# A minibinder at the strand surface of a Labrys DUF3313 protein

## The starting design and its site

The starting design was a helical minibinder of 71 residues that lay across several strands and a neighboring helix of its target, a DUF3313 domain-containing protein from Labrys. All structures and binding effects described here, however plausible, were computed rather than measured.

Target sequence: MTSGHVGRRGFLAIGAGLLLTGCATSYADNPAIPVIRRVQVSGSGNLWLQRMPPYLQRNLVRQLGSRYQPGAKGGATLSVALTDISFPVDSDGGLISIDSVDTLDGRVTLLSSSGGVIKSFPLFATTSSVDAAPEVPDPTPRRYDWLASSYAHWLLSKLV

Starting binder sequence: PLDLDKDYSGMSPEDAVDDLVAMIVEAAESGEKIDLKKAMGRLSRLMNLLPQPSDEAIEVFKMLMRMHKQQ

The two are predicted to dock like this:
């Protein structure tokens, strides 16, 4: 029996593991997360950082589920200041490279209703690139959304 | 030597990340040439099996990014 067949099964196991991380763990409706009345995301500098905030805000609101209660009296503000982003282009000329990785870096601050800092921490997230082919000159909405979803997921894991 | 194709089946995601991180650090300290794109890709995929990757894994990933930018 050759390792080639085992290698193919190994690929499937790796792929299943990636799906489990992205799909199996959900922090929506988790009572350990304080009620959030406002989600604020900012990014400045390069165009990618300026365009990311609405994608991240949407993904945070979606993933917070019932913990997001806009305007709730006594609710906290979840503030994210994005500081760095990378959307590499696949320079190898291939369609999709398993090794192409997008990254997003920032600082997360959770503020009480009175404006005091409850929690603050740096957060760096990575994910496999989507739509990274050289003929796609700007990151697509899907590429932004995919990275934002990963960042939001890791962010919420750190609030629990 | 650094084996970026090492099979981690049967190993917990935490142990796989720790092993890959250790191999990358050892290779970097010994001056061994590292396939930086492949190392970043594999480390990212393994870290995404965890809800909270360690600070060490994050710092090693950032080290790989800095090395890659210098190429």
């Amino acid at each position: 029996m050759t390792s080639g067949h085992v290698g193919r099964r190994g690929f499937l196991a790796i792929g299943a593991g990636l799906l489990l991380t992205g799909c199996a763990t959900s922090y929506a409706d988790n009572p350990a997360i304080p009620v959030i009345r406002r989600v604020q995301v900012s990014g400045s500098g390069n165009l990618w950082l300026q365009r990311m905030p609405p994608y991240l805000q949407r993904n945070l609101v979606r993933q917070l589920g019932s913990r997001y209660q806009p305007g709730a009296k006594g609710g906290a503000t979840l503030s994210v200041a994005l500081t760095d982003i990378s959307f590499p282009v696949d320079s190898d000329g291939g369609l999709i490279s398993i090794d192409s990785v997008d990254t997003l870096d920032g600082r997360v601050t959770l503020l009480s209703s009175s404006g005091g800092v409850i929690k603050s921490f740096p957060l760096f997230a990575t994910t496999s690139s989507v739509d990274a082919a050289p003929e796609v000159p700007d990151p697509t909405p899907r590429r932004y959304d995919w990275l934002a979803s990963s960042y939001a997921h890791w962010l919420l894991s750190k609030l629990v | 030597p650094l084996d970026l194709d090492k099979d981690y089946s049967g190993m917990s995601p935490e142990d796989a990340v720790d092993d890959l991180v250790a191999m990358i650090v050892e290779a970097a300290e010994s001056g061994e040439k590292i396939d930086l794109k492949k190392a970043m890709g594999r480390l990212s995929r393994l870290m995404n099996l965890l809800p909270q990757p360690s600070d060490e894994a994050i710092e090693v990933f950032k080290m790989l990014m800095r090395m890659h930018k210098q190429q």

The binder's second helix ran from the target loop bearing Ile98 and Asp99 toward target Thr126 and Trp154. The following binder loop met the target helix at Trp154, Ser157 and Lys158. From the third helix, binder Phe61 covered target Val101, Thr103, Phe124 and Thr126, while binder Ile58, Lys62 and Met65 gathered around target Phe124. Each variant was made by mutating the binder, starting from the best design so far.

## The second helix and adjoining loop

The first variant, p.Arg45Thr, replaced an arginine that formed a salt bridge with target Asp99, lay against Ile98 and hydrogen-bonded to its backbone. The mutation was predicted to weaken binding. Binder Thr45 found no lasting partner, and the binder loop lost contacts, although binder Asn48 gained hydrogen bonds. A short, neutral side chain probably could neither reach the target loop nor complement its charge.

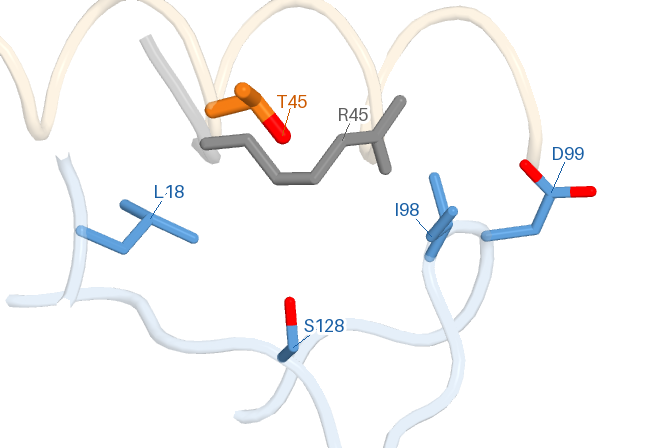
Mutation p.Arg45Thr, with the old side chain in gray, the new one in orange, and target residues including Ile98 and Asp99 in blue. Dashes in these pictures mark polar contacts in a single prediction; the description keeps to bonds found in a majority of the models.

In the binder loop, p.Gln52Glu and p.Pro53Val changed residues resting on target Lys158 and Trp154, respectively. The prediction was essentially unchanged. Binder Glu52 formed a salt bridge with target Lys158, but Val53 made no stable contact, the pose shifted, and binder Pro51 lost its backbone hydrogen bond to target Ser157. Gains and losses may have canceled.

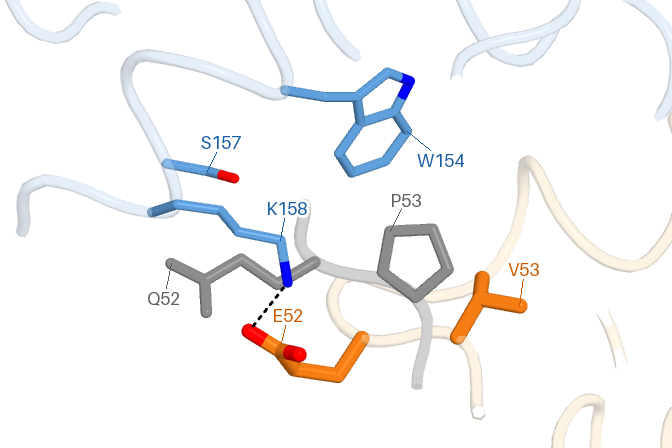
Mutations p.Gln52Glu and p.Pro53Val beside target Trp154, Ser157 and Lys158.

The single mutation p.Gln52Trp put a large aromatic group in place of the glutamine touching target Lys158. It came out level with the starting design in the prediction. The tryptophan leaned on the same lysine, while the neighboring binder prolines lost their contacts and binder Asn48 gained a hydrogen bond to target Trp154. Extra bulk here apparently offered no net benefit.

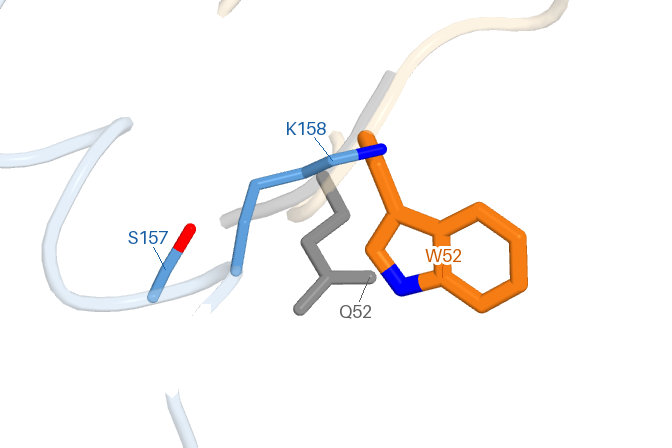
Mutation p.Gln52Trp with target Ser157 and Lys158.

Next, p.Met47Val, p.Asn48Ile and p.Lys62Tyr were combined. Binder Met47 had grazed target Thr126 and Trp154, and binder Asn48 had hydrogen-bonded to the backbone of the former and rested on the latter. Binder Lys62 had formed a salt bridge with target Asp105 while lying against Phe124. The calculation strongly disfavored this variant and could not place it reliably. Removing both a hydrogen-bonding amide and a charge pair was a plausible cause, though no mutation was isolated.

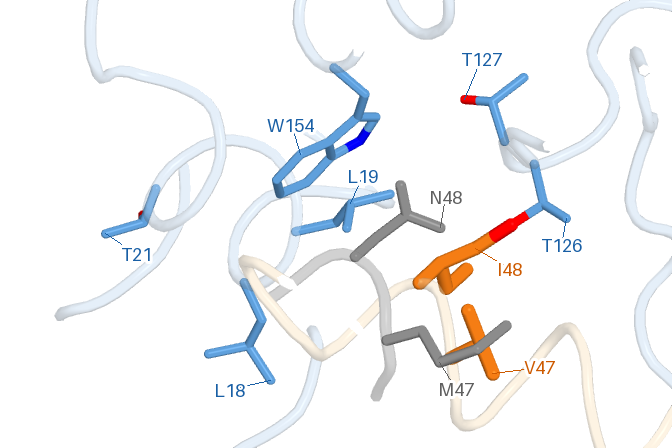
Mutations p.Asn48Ile and p.Met47Val near target Thr126, Thr127 and Trp154.

Mutations p.Lys38Ala and p.Arg45Gly removed two basic side chains that met target Asp99, the arginine also engaging Ile98. The variant came out behind in the prediction. Neither replacement held on to the target, and binder Pro53 left target Trp154. As with threonine at position 45, loss of the salt bridge was a likely contributor, and glycine may also have loosened the helix.

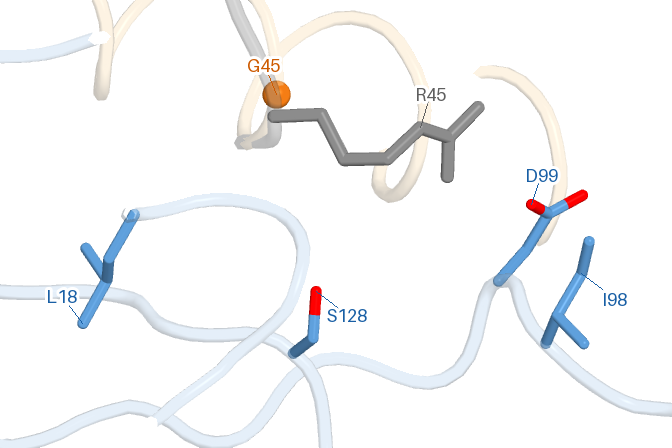
Mutation p.Arg45Gly with target Ile98, Asp99 and Ser128.

Another variant carried p.Ser44Met, p.Asn48Tyr and p.Leu49Ile. Binder Ser44 and Asn48 had both hydrogen-bonded to target Thr126 and touched Val101 and Trp154, respectively, whereas binder Leu49 only brushed target Thr21. The combination was predicted to destabilize the complex greatly, and no dependable binding geometry emerged. Larger side chains may have crowded a closely fitting polar patch, but their separate effects were unknown.

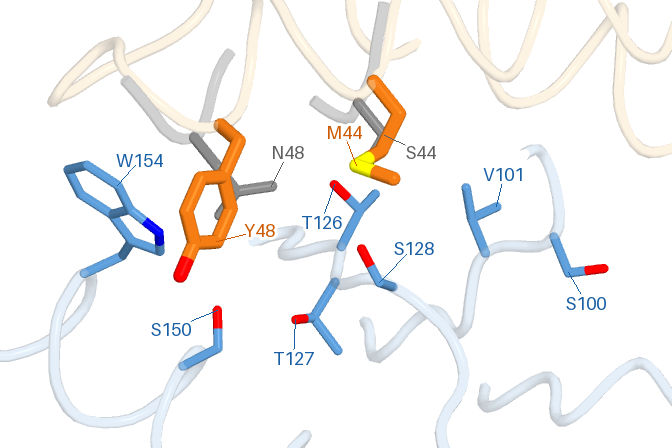
Mutations p.Asn48Tyr and p.Ser44Met near target Val101, Thr126 and Trp154.

The pair p.Met40Ile and p.Pro51His altered a methionine that skimmed target Val101 and the proline whose backbone bonded to target Ser157. It fell far behind in the prediction. Binder Ile40 settled against target Val101 and binder His51 hydrogen-bonded to target Tyr27, yet binder Lys38, Pro53 and Met65 lost their packing against target Asp99, Trp154 and Phe124. These scattered losses suggested a poorer overall fit, perhaps because the loop had lost a stiffening proline.

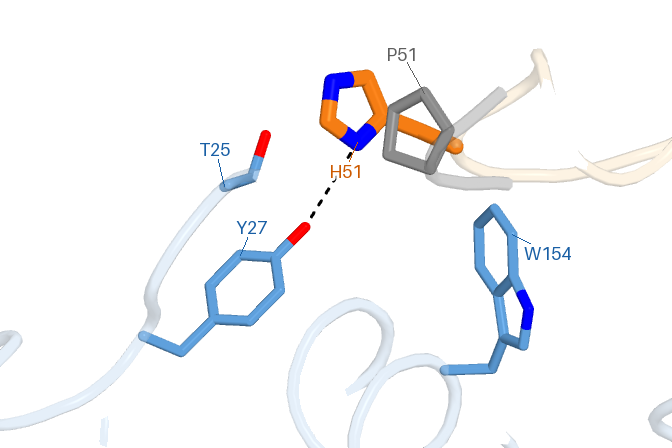
Mutation p.Pro51His with target Thr25, Tyr27 and Trp154.

## The third helix at target Phe124

Mutations p.Leu50Ser, p.Ile58Gln and p.Lys62Gln replaced a leucine marginally touching target Trp154, an isoleucine on target Phe124, and the lysine that engaged both Phe124 and Asp105. Together they were predicted to weaken binding severely, leaving the binder's placement uncertain. Loss of the salt bridge, of nonpolar surface, or of both could have been responsible.

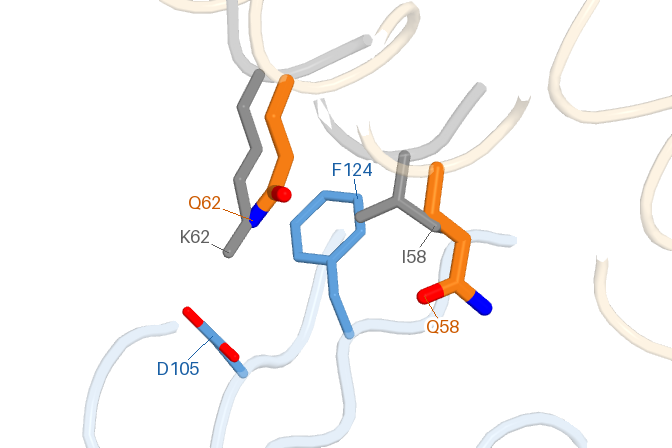
Mutations p.Lys62Gln and p.Ile58Gln beside target Asp105 and Phe124.

Mutations p.Leu36Phe and p.Ile58Ser replaced a second-helix leucine with no regular target contact and the same isoleucine on target Phe124. This variant was strongly favored by the calculation and became the best design so far. Binder Phe36 stayed off the target, and Ser58 still touched target Phe124. Binder Pro53 now also reached target Leu123 and Lys158, and binder Asn48 hydrogen-bonded to target Trp154, although the bond to target Ser157 was lost. A smaller residue at 58 may have let the loop settle closer, but an internal effect of Phe36 could not be excluded.

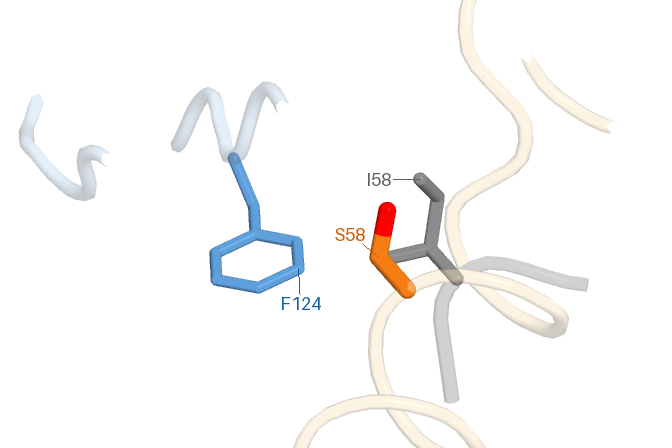
Mutation p.Ile58Ser next to target Phe124.

On this background, p.Ser58Val put a branched, nonpolar residue in place of the serine against target Phe124. It was predicted to destabilize the complex. Valine kept that contact, but binder Pro53 lost target Leu123, supporting the inference that bulk at 58 hindered the loop's approach.

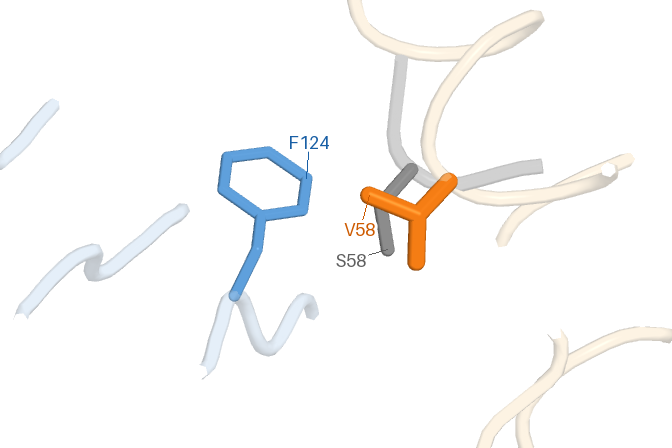
Mutation p.Ser58Val next to target Phe124.

## The acidic loop, the strands and the periphery

Mutations p.Lys37Leu and p.Lys38His replaced two lysines lying against target Asp99, the first of which also formed a salt bridge with target Asp90 in this design. The calculation disfavored the pair. Binder His38 retained its contact with target Asp99 and added a hydrogen bond, but binder Leu37 merely grazed target Ser91 and Asp99. Reduced positive charge probably suited this acidic region less well.

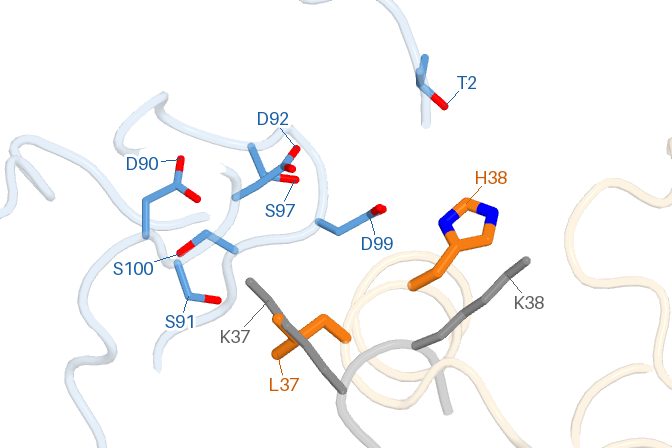
Mutations p.Lys37Leu and p.Lys38His near target Asp90, Ser91 and Asp99.

The next variant joined p.Met23Gln, at a first-helix position without a target partner, to p.Ser58Ala, at the contact with target Phe124. Predicted binding stayed about the same, and neither mutation was kept. Binder Gln23 remained outside the interface, and Ala58 preserved the contact. Small size therefore seemed to matter more at 58 than the serine hydroxyl.

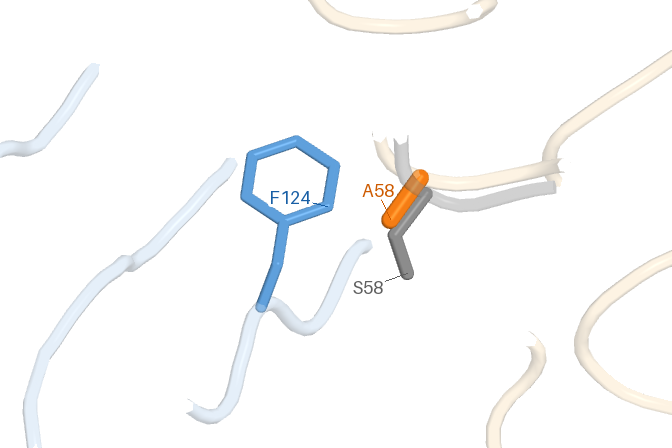
Mutation p.Ser58Ala next to target Phe124.

Mutations p.Lys38Tyr, p.Asn48Tyr and p.Lys62Glu spanned the interface. The original residues had, in turn, touched target Asp99, hydrogen-bonded to target Thr126 and Trp154, and paired with target Asp105 beside Phe124. The variant came out far behind in the prediction, with no trustworthy pose. Glutamate would be expected to repel Asp105, and tyrosine might not fit at 48, but the effects could not be separated.

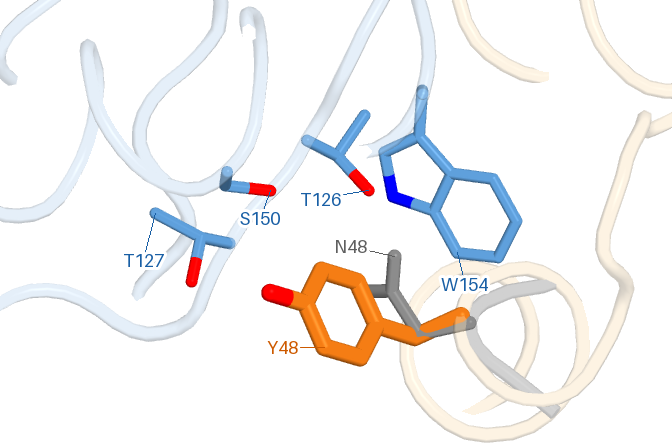
Mutation p.Asn48Tyr, laid onto the earlier design's pose, with target Thr126, Ser150 and Trp154.

Tested alone, p.Met23Gln again changed the methionine that lay outside the interface. The calculation neither favored nor disfavored it, so methionine stayed. Glutamine also made no lasting target contact, and its neutrality suggested that alanine at 58 had been tolerated in its own right.

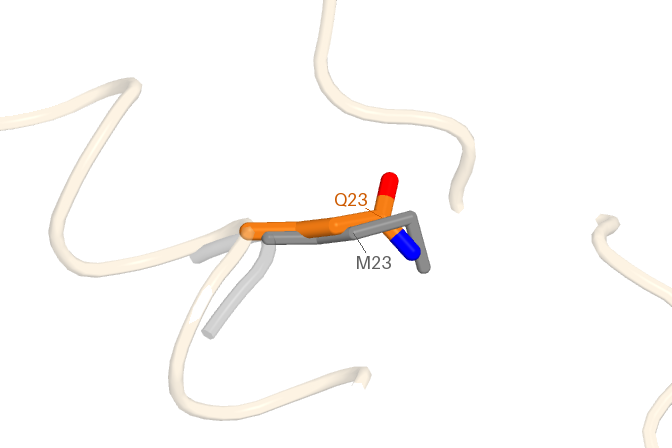
Mutation p.Met23Gln, with no target residue close enough to draw.

In the third helix, p.His68Glu replaced a histidine that had no persistent contact with the target. It was predicted to strengthen binding and was carried forward. The glutamate had no such contact either, so the contacts did not explain the gain.

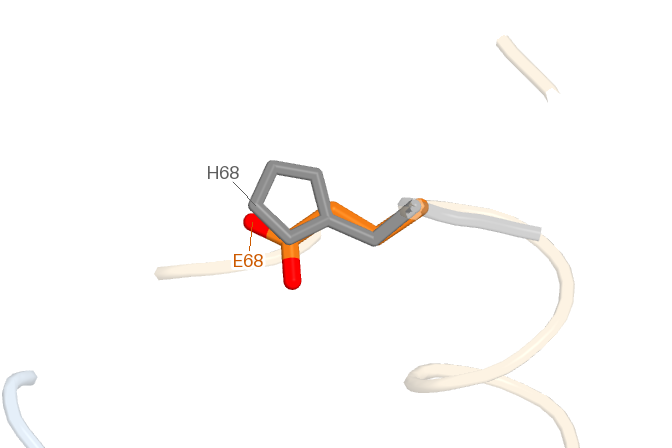
Mutation p.His68Glu, with no target residue near enough to be shown.

## The polar patch around target Thr126

Mutations p.Asn48His, p.Asp55Glu and p.Ser58Thr changed the asparagine bonded to target Thr126 and Trp154, an aspartate without a target partner, and the serine on target Phe124. The set was predicted to weaken binding. Binder His48 touched target Thr21 and Thr126 and kept the backbone hydrogen bond, but not the bond to Trp154. Binder Thr58 stayed on target Phe124 while binder Pro53 lost target Leu123, as it had with the similarly branched valine. Either loss may have contributed.

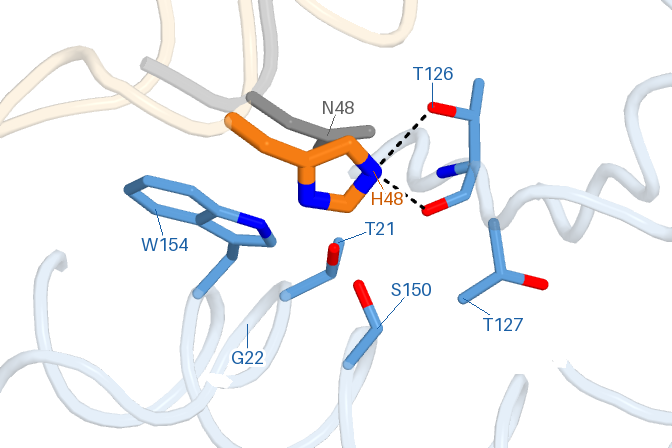
Mutation p.Asn48His with target Thr21, Thr126 and Trp154.

Mutations p.Asp15Ala, p.Arg42Lys and p.Ser44His changed two residues lacking stable target contacts and the serine that touched target Val101 and hydrogen-bonded to Thr126. The variant came out ahead in the prediction and was retained. Binder His44 lay against target Val101, Thr126 and Thr127, hydrogen-bonding to Thr126 and to both the side chain and backbone of Ser128. Binder Ala15 stayed clear, and Lys42 only brushed target Asp99. Binder Lys38 lost that aspartate, and binder Asn48 lost its bond to the backbone of target Thr126. The polar histidine ring plausibly outweighed these losses, although it was never tested alone.

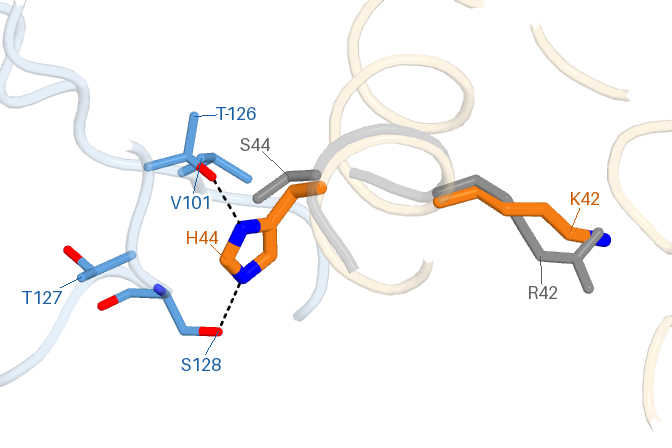
Mutations p.Ser44His and p.Arg42Lys with target Val101, Thr126, Thr127 and Ser128.

## The interface as a whole

The best design overall carried p.Asp15Ala, p.Leu36Phe, p.Arg42Lys, p.Ser44His, p.Ile58Ser and p.His68Glu. It came out far ahead of the starting design in the prediction, with a confidently modelled interface.

Final binder sequence: PLDLDKDYSGMSPEAAVDDLVAMIVEAAESGEKIDFKKAMGKLHRLMNLLPQPSDEASEVFKMLMRMEKQQ

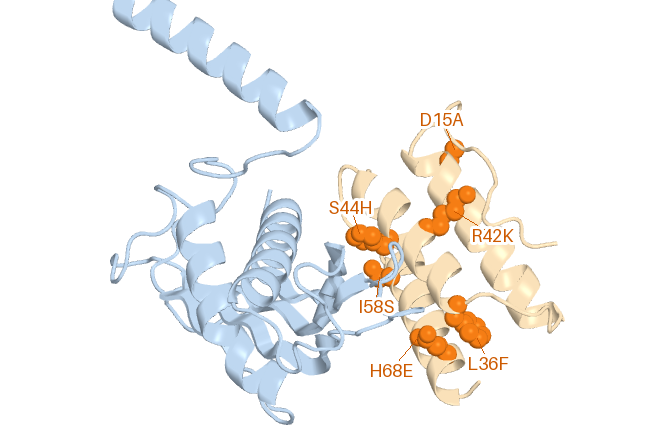
The whole final complex, with the target in pale blue, the binder in pale orange, and side chains that differ from the start as orange spheres.

The predictions favored a binder that met the target's polar strand residues with hydrogen-bonding side chains: histidine at 44 for target Thr126 and Ser128, and asparagine at 48 for target Thr126 and Trp154. They also favored positive charges, with binder Arg45 facing target Asp99 and binder Lys62 facing target Asp105. Position 58 was best kept small, as serine or alanine, apparently allowing binder Pro53 to reach target Leu123 alongside Trp154 and Lys158. Binder Phe61 and Met65 supplied nonpolar packing around target Phe124, although neither was varied.

The calculations argued against shortening binder Arg45, removing the lysines at 37 and 38 together, or placing a branched residue at 58, and strongly against changing Met40 and Pro51 together to isoleucine and histidine. Every variant that replaced binder Asn48 or Lys62 was also disfavored, though always in the company of other mutations.